User: The target is the DUF2577 domain-containing protein from Paenibacillus.

Target sequence: MQLIEGGGVSKLRDVIRQLGYNKDVDIEVGTVTAPLPDINVQLDDVNFVLEAEDCAVCEHLRAHEREVSINGKDTTITFKDALKVGDRVAVVMFSAGQRYLILDRI

Starting minibinder sequence: SEEEKYERLREILKGMSVRKRLLAYRIADVLEKFARENGLELEIEADVDDDGRPIVVFRLLDDGKVVYVIEVDIDPDNDDIDISDYVVNQ

Reply: All structures and outcomes here come from computational prediction, with no measurement of binding behind them.

User: Binder L31, in helix 2, rests against target L12. What does L31V do?

Reply: It is predicted to improve binding, and this mutant becomes the current lead. V31 only grazes target L12 and I16, while binder R19 gains a backbone hydrogen bond to target G97 and contact with M93. The smaller side chain may let the helix settle differently.

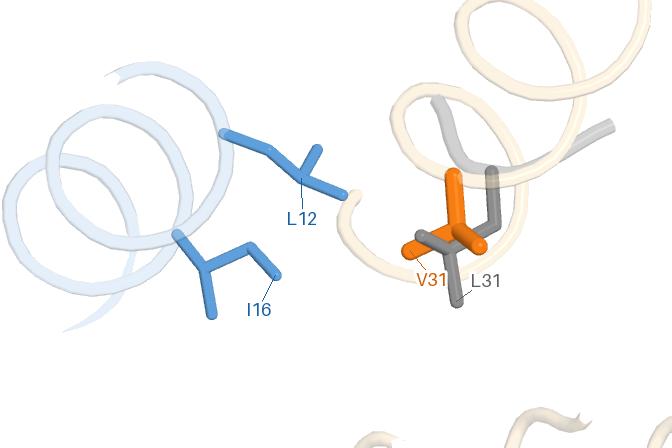
L31V beside target L12 and I16, with the old side chain gray, the new one orange and target residues blue. These views use one predicted model apiece and draw its polar contacts as dashes; a bond that most other predictions lack is treated as absent in the text.

User: Binder R21, also in helix 2, lies against target F48 and forms a salt bridge with D54. What about R21Q?

Reply: It ranks far worse than the current lead. Q21 still touches target F48, but an uncharged amide cannot form the salt bridge, which probably accounts for much of the loss.

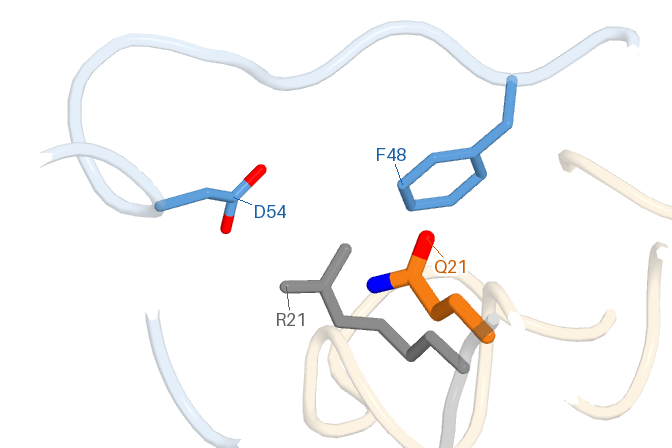
R21Q with target F48 and D54.

User: And R21W/Y25W/R26K/I81L? Besides R21, this changes Y25 on target N47 and F48, R26 on target V46 and paired with E28, and loop residue I81 on target I16 and G20.

Reply: The combination is predicted to be very damaging. No reliable pose emerges, so the new contacts are unknown. Tryptophan cannot pair with target D54 as arginine does, but any of the mutations could contribute.

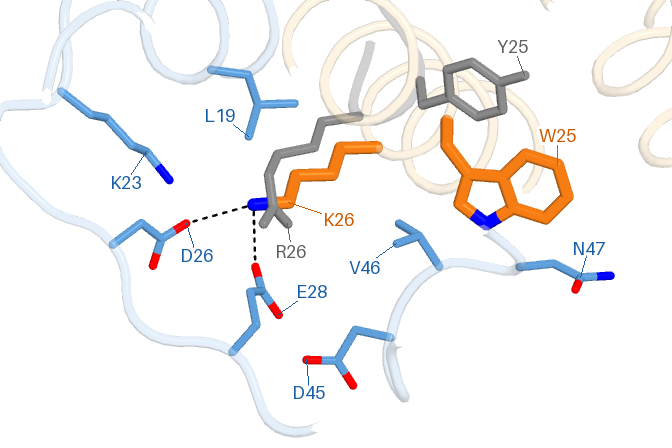
R26K and Y25W near target E28, V46 and N47.

User: What if Y25F is made alone, where the tyrosine covers target N47 and F48?

Reply: It is predicted to be neutral, so the current lead keeps Y25. F25 touches the same target residues, suggesting that the ring does the work and the hydroxyl is dispensable.

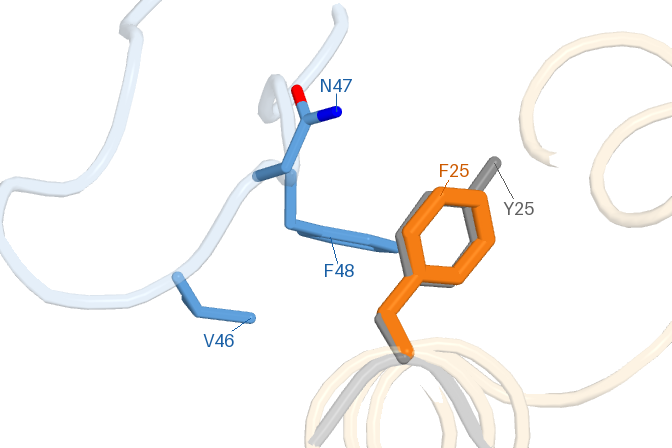
Y25F beside target V46, N47 and F48.

User: How does R10D/R19E/Y25E/I81F fare? R10, in helix 1, pairs with target E51, and R19 meets target M93 and G97. Y25 and I81 lie on target N47/F48 and I16/G20, respectively.

Reply: This mutant ranks worse. D10 loses the salt bridge, and E25 touches only target F48, while E19 and F81 preserve their predecessors' contacts. Adding negative charge near an acidic stretch of the target is a plausible cause, though no mutation is isolated.

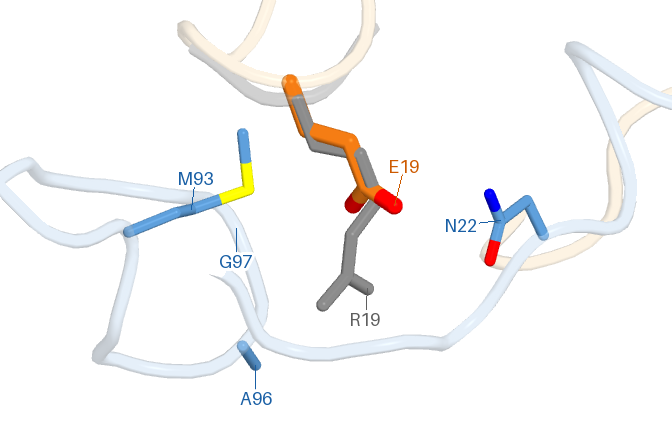
R19E near target M93, A96 and G97.

User: Consider Y6H/R26Y/I70L. Y6 in helix 1 brushes target N47, R26 meets target E28 and V46, and I70 in strand 3 touches target L12 and I16.

Reply: It is expected to hurt badly. H6 gains a hydrogen bond to target N47, but Y26 keeps only V46 and L70 only I16. The lost salt bridge to target E28 and thinner hydrophobic packing may outweigh the new bond.

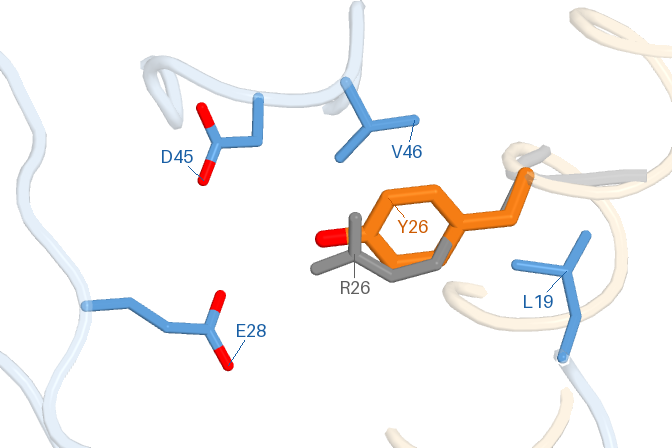
R26Y with target L19, E28, D45 and V46.

User: What about R19K/D79E/I81Q/I83M? R19 sits on target M93 and G97, loop residues D79 and I81 lie by target G20, and I83 in strand 4 contacts target I16 and R17.

Reply: Binding is predicted to be severely impaired, and the model cannot place the binder with confidence. Polar Q81 may suit target I16 poorly, since I81 also covers that residue, but this is speculation.

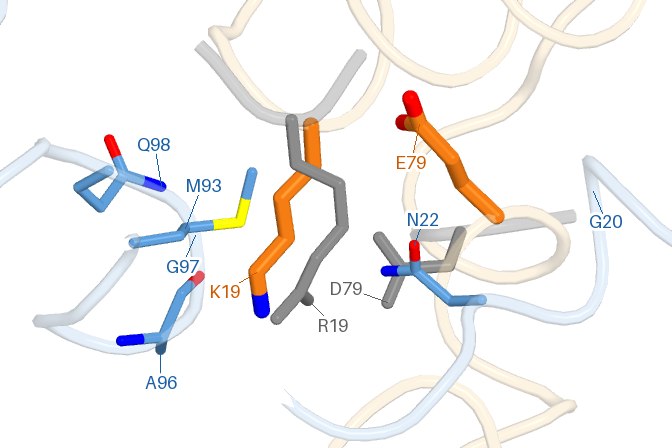
R19K and D79E overlaid on the lead's pose, near target G20, M93 and G97.

User: Binder D85, in strand 4, forms a salt bridge with target R13. What happens with D85Q?

Reply: It is predicted to be tolerated, ranking about level with the current lead, and is not kept. Q85 hydrogen-bonds to the backbone of target R13 and lies against R13 and I16. These contacts seem to compensate for the missing charge.

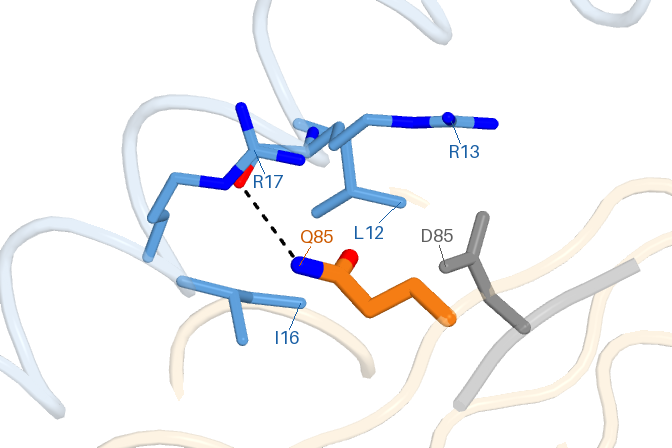
D85Q with target R13, I16 and R17, the old binder overlaid on the new pose.

User: And Y6N/L23M/Y25L/I83Y? Y6 skims target N47, L23 in helix 2 touches target L19 and G20, Y25 covers target N47 and F48, and I83 meets target I16 and R17.

Reply: That set ranks much worse and yields no trustworthy pose. Removing the ring at 25 or adding bulk at 83 could disturb packing, but their effects cannot be separated.

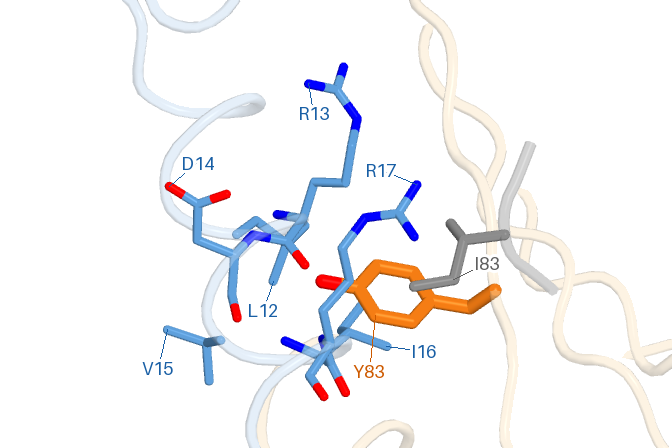
I83Y overlaid on the lead's pose, near target R13, I16 and R17.

User: How about Y6L/R21K/I70V/I83V? The old residues touch target N47, F48/D54, L12/I16 and I16/R17, in that order.

Reply: It is predicted to be deleterious. L6 contacts target N47, and K21 stays on F48 but forms no salt bridge with D54, so positive charge alone appears insufficient. V70 retains only target I16, and V83 touches G20 instead of its former partners. Shortening both isoleucines may loosen the packing as well.

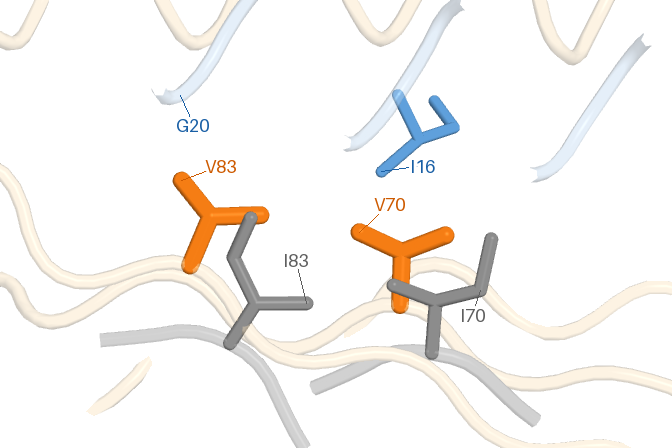
I83V and I70V with target I16 and G20, the old binder overlaid on the new pose.

User: R19L/R21Q/L22F/F34W changes R19 on target M93/G97 and R21 on F48/D54. Also in helix 2, L22 sits among target L43, V46, F48 and Y100, and F34 against target L3, G8, V9 and L12. What is predicted?

Reply: The mutant ranks far worse, with no dependable pose. R21Q is already very damaging alone in the predictions, so this says little about the larger rings or R19L.

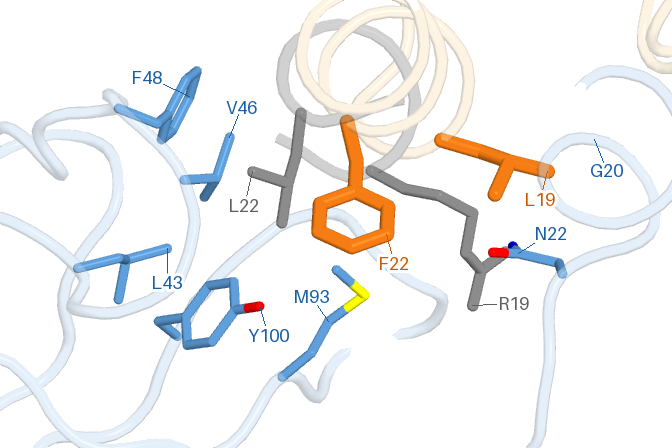
L22F and R19L overlaid on the lead's pose, near target V46, F48, M93 and Y100.

User: What does R21M do where arginine contacts target F48 and D54?

Reply: It is expected to hurt, though less than R21Q. M21 remains against target F48 without the salt bridge. Its nonpolar chain may mimic arginine's stem better than glutamine does, but neither replaces the charged tip.

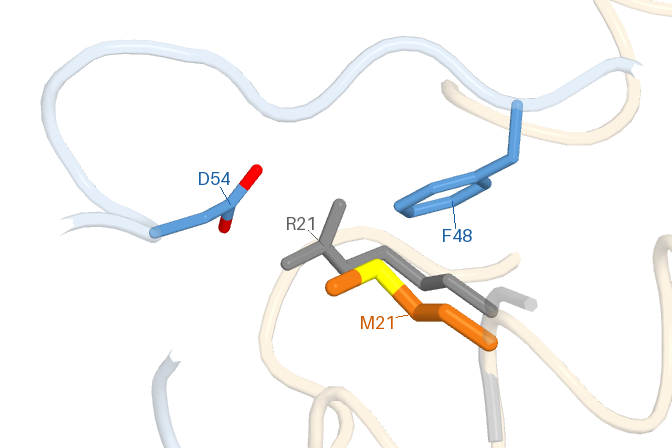
R21M with target F48 and D54.

User: What of R10K/L22I/F34L? R10 pairs with target E51, L22 fills the target L43/V46/F48/Y100 patch, and F34 covers target L3, G8, V9 and L12.

Reply: Together they are predicted to be strongly deleterious. K10 preserves the salt bridge, I22 loses target V46, and L34 has no lasting target contact. Leucine probably cannot reach across the surface that the ring covers, making F34L the main suspect.

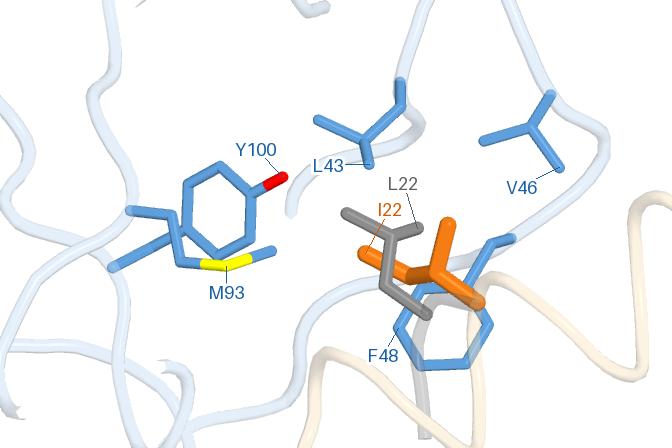
L22I among target L43, V46, F48 and Y100.

User: And V18I/R19Y/L22F/I83M? V18, in helix 2, nestles against target F48, D54 and Q98 to Y100, with a backbone hydrogen bond to G97. R19 also bonds to target G97, L22 lies in the F48 patch, and I83 touches target I16 and R17.

Reply: This is predicted to impair binding greatly. I18 and Y19 both lose their backbone bonds to target G97, and Y19 bonds to the backbone of G20 instead. F22 adds target M93 and M83 keeps the old contacts, but binder R26 loses its salt bridge. Extra bulk may push helix 2 out of position.

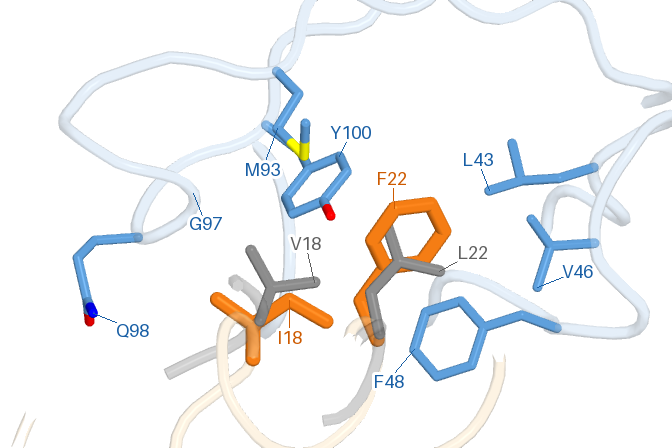
V18I and L22F near target F48, G97, Q98 and Y100.

User: How does R10K/L22V/Y25F/V87I compare? R10 pairs with target E51, L22 meets target L43, V46, F48 and Y100, Y25 covers target N47 and F48, and V87 in strand 4 touches target I4.

Reply: It is predicted to be advantageous, and the whole set enters the current lead. K10 keeps the salt bridge, V22 and F25 touch only target F48, and I87 contacts both I4 and V9. Binder D85 also gains a salt bridge with target R17. Added packing at 87 may help, but the contacts do not clearly explain the gain.

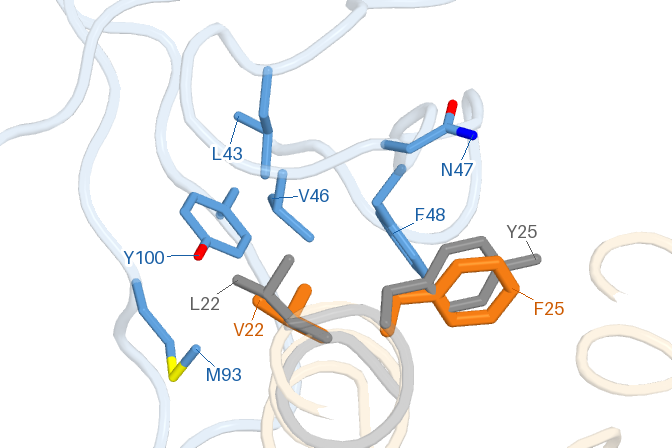
L22V and Y25F near target V46, N47 and F48.

User: What about M16L/E32I/D85Q? Neither M16, in a loop, nor E32, in helix 2, steadily touches the target, while D85 pairs with target R13 and R17.

Reply: It ranks better and becomes the current lead. L16 and I32 remain off the interface, and Q85 again bonds to the backbone of target R13 and touches R13 and I16. D85Q alone is predicted to be neutral in the earlier lead, so the gain may come from effects within the binder or from the changed background.

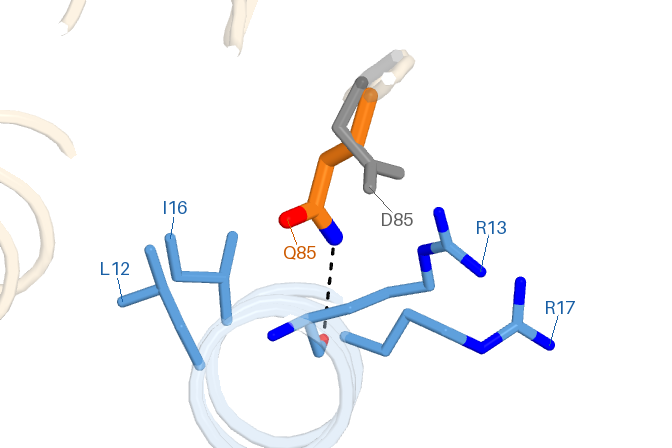
D85Q with target L12, R13, I16 and R17.

User: R19K/D29N/F34L alters R19 on target M93 and G97, and F34 on the target's L3 to L12 stretch. D29, in helix 2, touches target V46 and hydrogen-bonds to the backbone of N47. How does it do?

Reply: It is expected to hurt substantially. The binder shifts, K19 and L34 make no steady target contact, and N29 moves to target Q98. Several anchors along helix 2 disappear together, which likely explains the drop without identifying one cause.

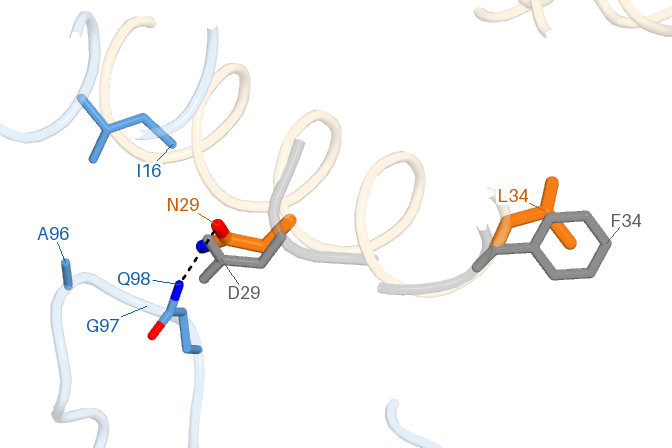
D29N and F34L with target I16, G97 and Q98, the old binder overlaid on the new pose.

User: And L23R/F25H/I87V, where the old residues rest on target L19, F48 and V9, respectively?

Reply: The mutant ranks far below the current lead, and its placement is uncertain. A charge against target L19 and a more polar ring against F48 would plausibly suit those nonpolar partners poorly.

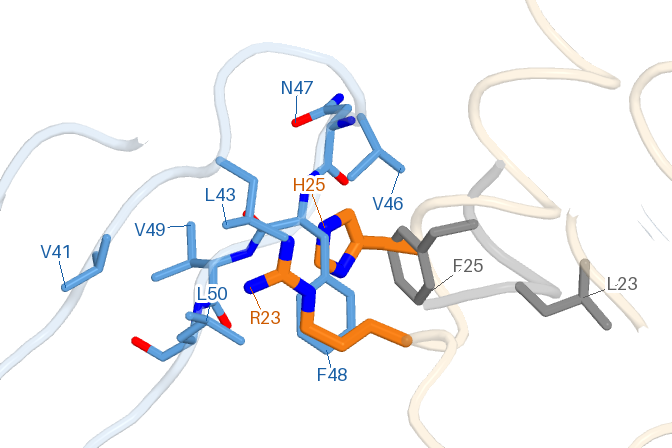
F25H and L23R overlaid on the lead's pose, with target V46, N47 and F48.

User: What does V22W/R26V/L60V/I83K do? V22 touches target F48, R26 meets target L19, V46 and E28, L60 in strand 2 grazes target L12, and I83 lies on target I16.

Reply: It is predicted to be highly damaging. The pose changes, with W22 reaching target K23, V46 and F48. V26 keeps target L19 and V46 but loses the salt bridge, while V60 and K83 have no steady target contact. Crowding at 22 and lost anchors at 26 and 83 may all contribute.

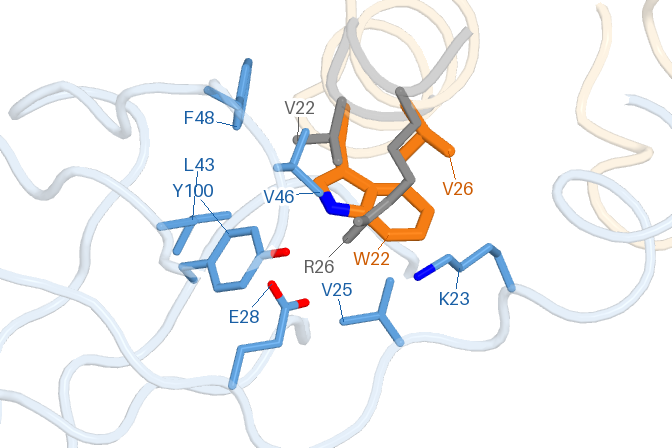
V22W and R26V near target K23, E28, V46 and F48.

User: Which design ranks highest overall, and what does this target want from a binder?

Reply: The best carries R10K/M16L/L22V/Y25F/L31V/E32I/D85Q/V87I. It ranks far better than the start, and its interface is predicted with confidence.

Final sequence: SEEEKYERLKEILKGLSVRKRVLAFRIADVVIKFARENGLELEIEADVDDDGRPIVVFRLLDDGKVVYVIEVDIDPDNDDIDISQYIVNQ

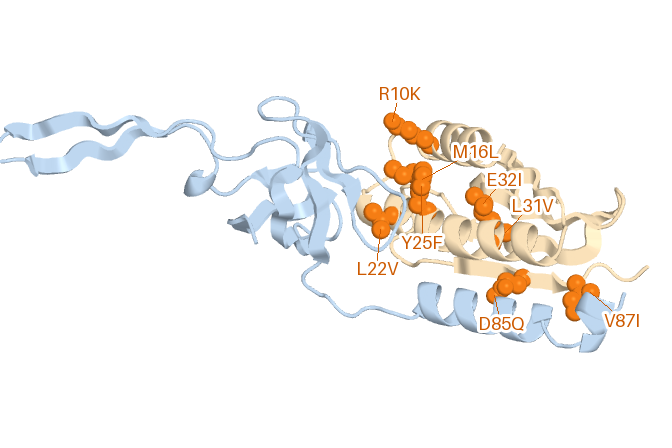
The final complex, with the target pale blue, the binder pale orange and side chains that differ from the start as orange spheres.

The predictions favor a binder that covers two hydrophobic regions. Around target F48, they favor compact V18, valine or leucine at 22, and phenylalanine or tyrosine at 25, with binder positions 18 and 19 making backbone hydrogen bonds to target G97. Along the target's L3 to L19 stretch, they favor aromatic F34 and Y68, nonpolar L23, I70, I83 and I87, and valine over leucine at 31.

Among polar contacts, the clearest preference is arginine at binder 21, pairing with target D54. The best design also keeps binder R26 against target E28, a positive residue at 10 against target E51, and D29 at the backbone of target N47. Binder position 85 accepts aspartate or glutamine beside target R13.

The predictions argue against replacing R21 and, less directly, against shrinking F34, putting large rings at 22, losing the salt bridge at 26, or placing charges on the hydrophobic patches. Those latter cautions come from combined mutations, so each is less certain on its own.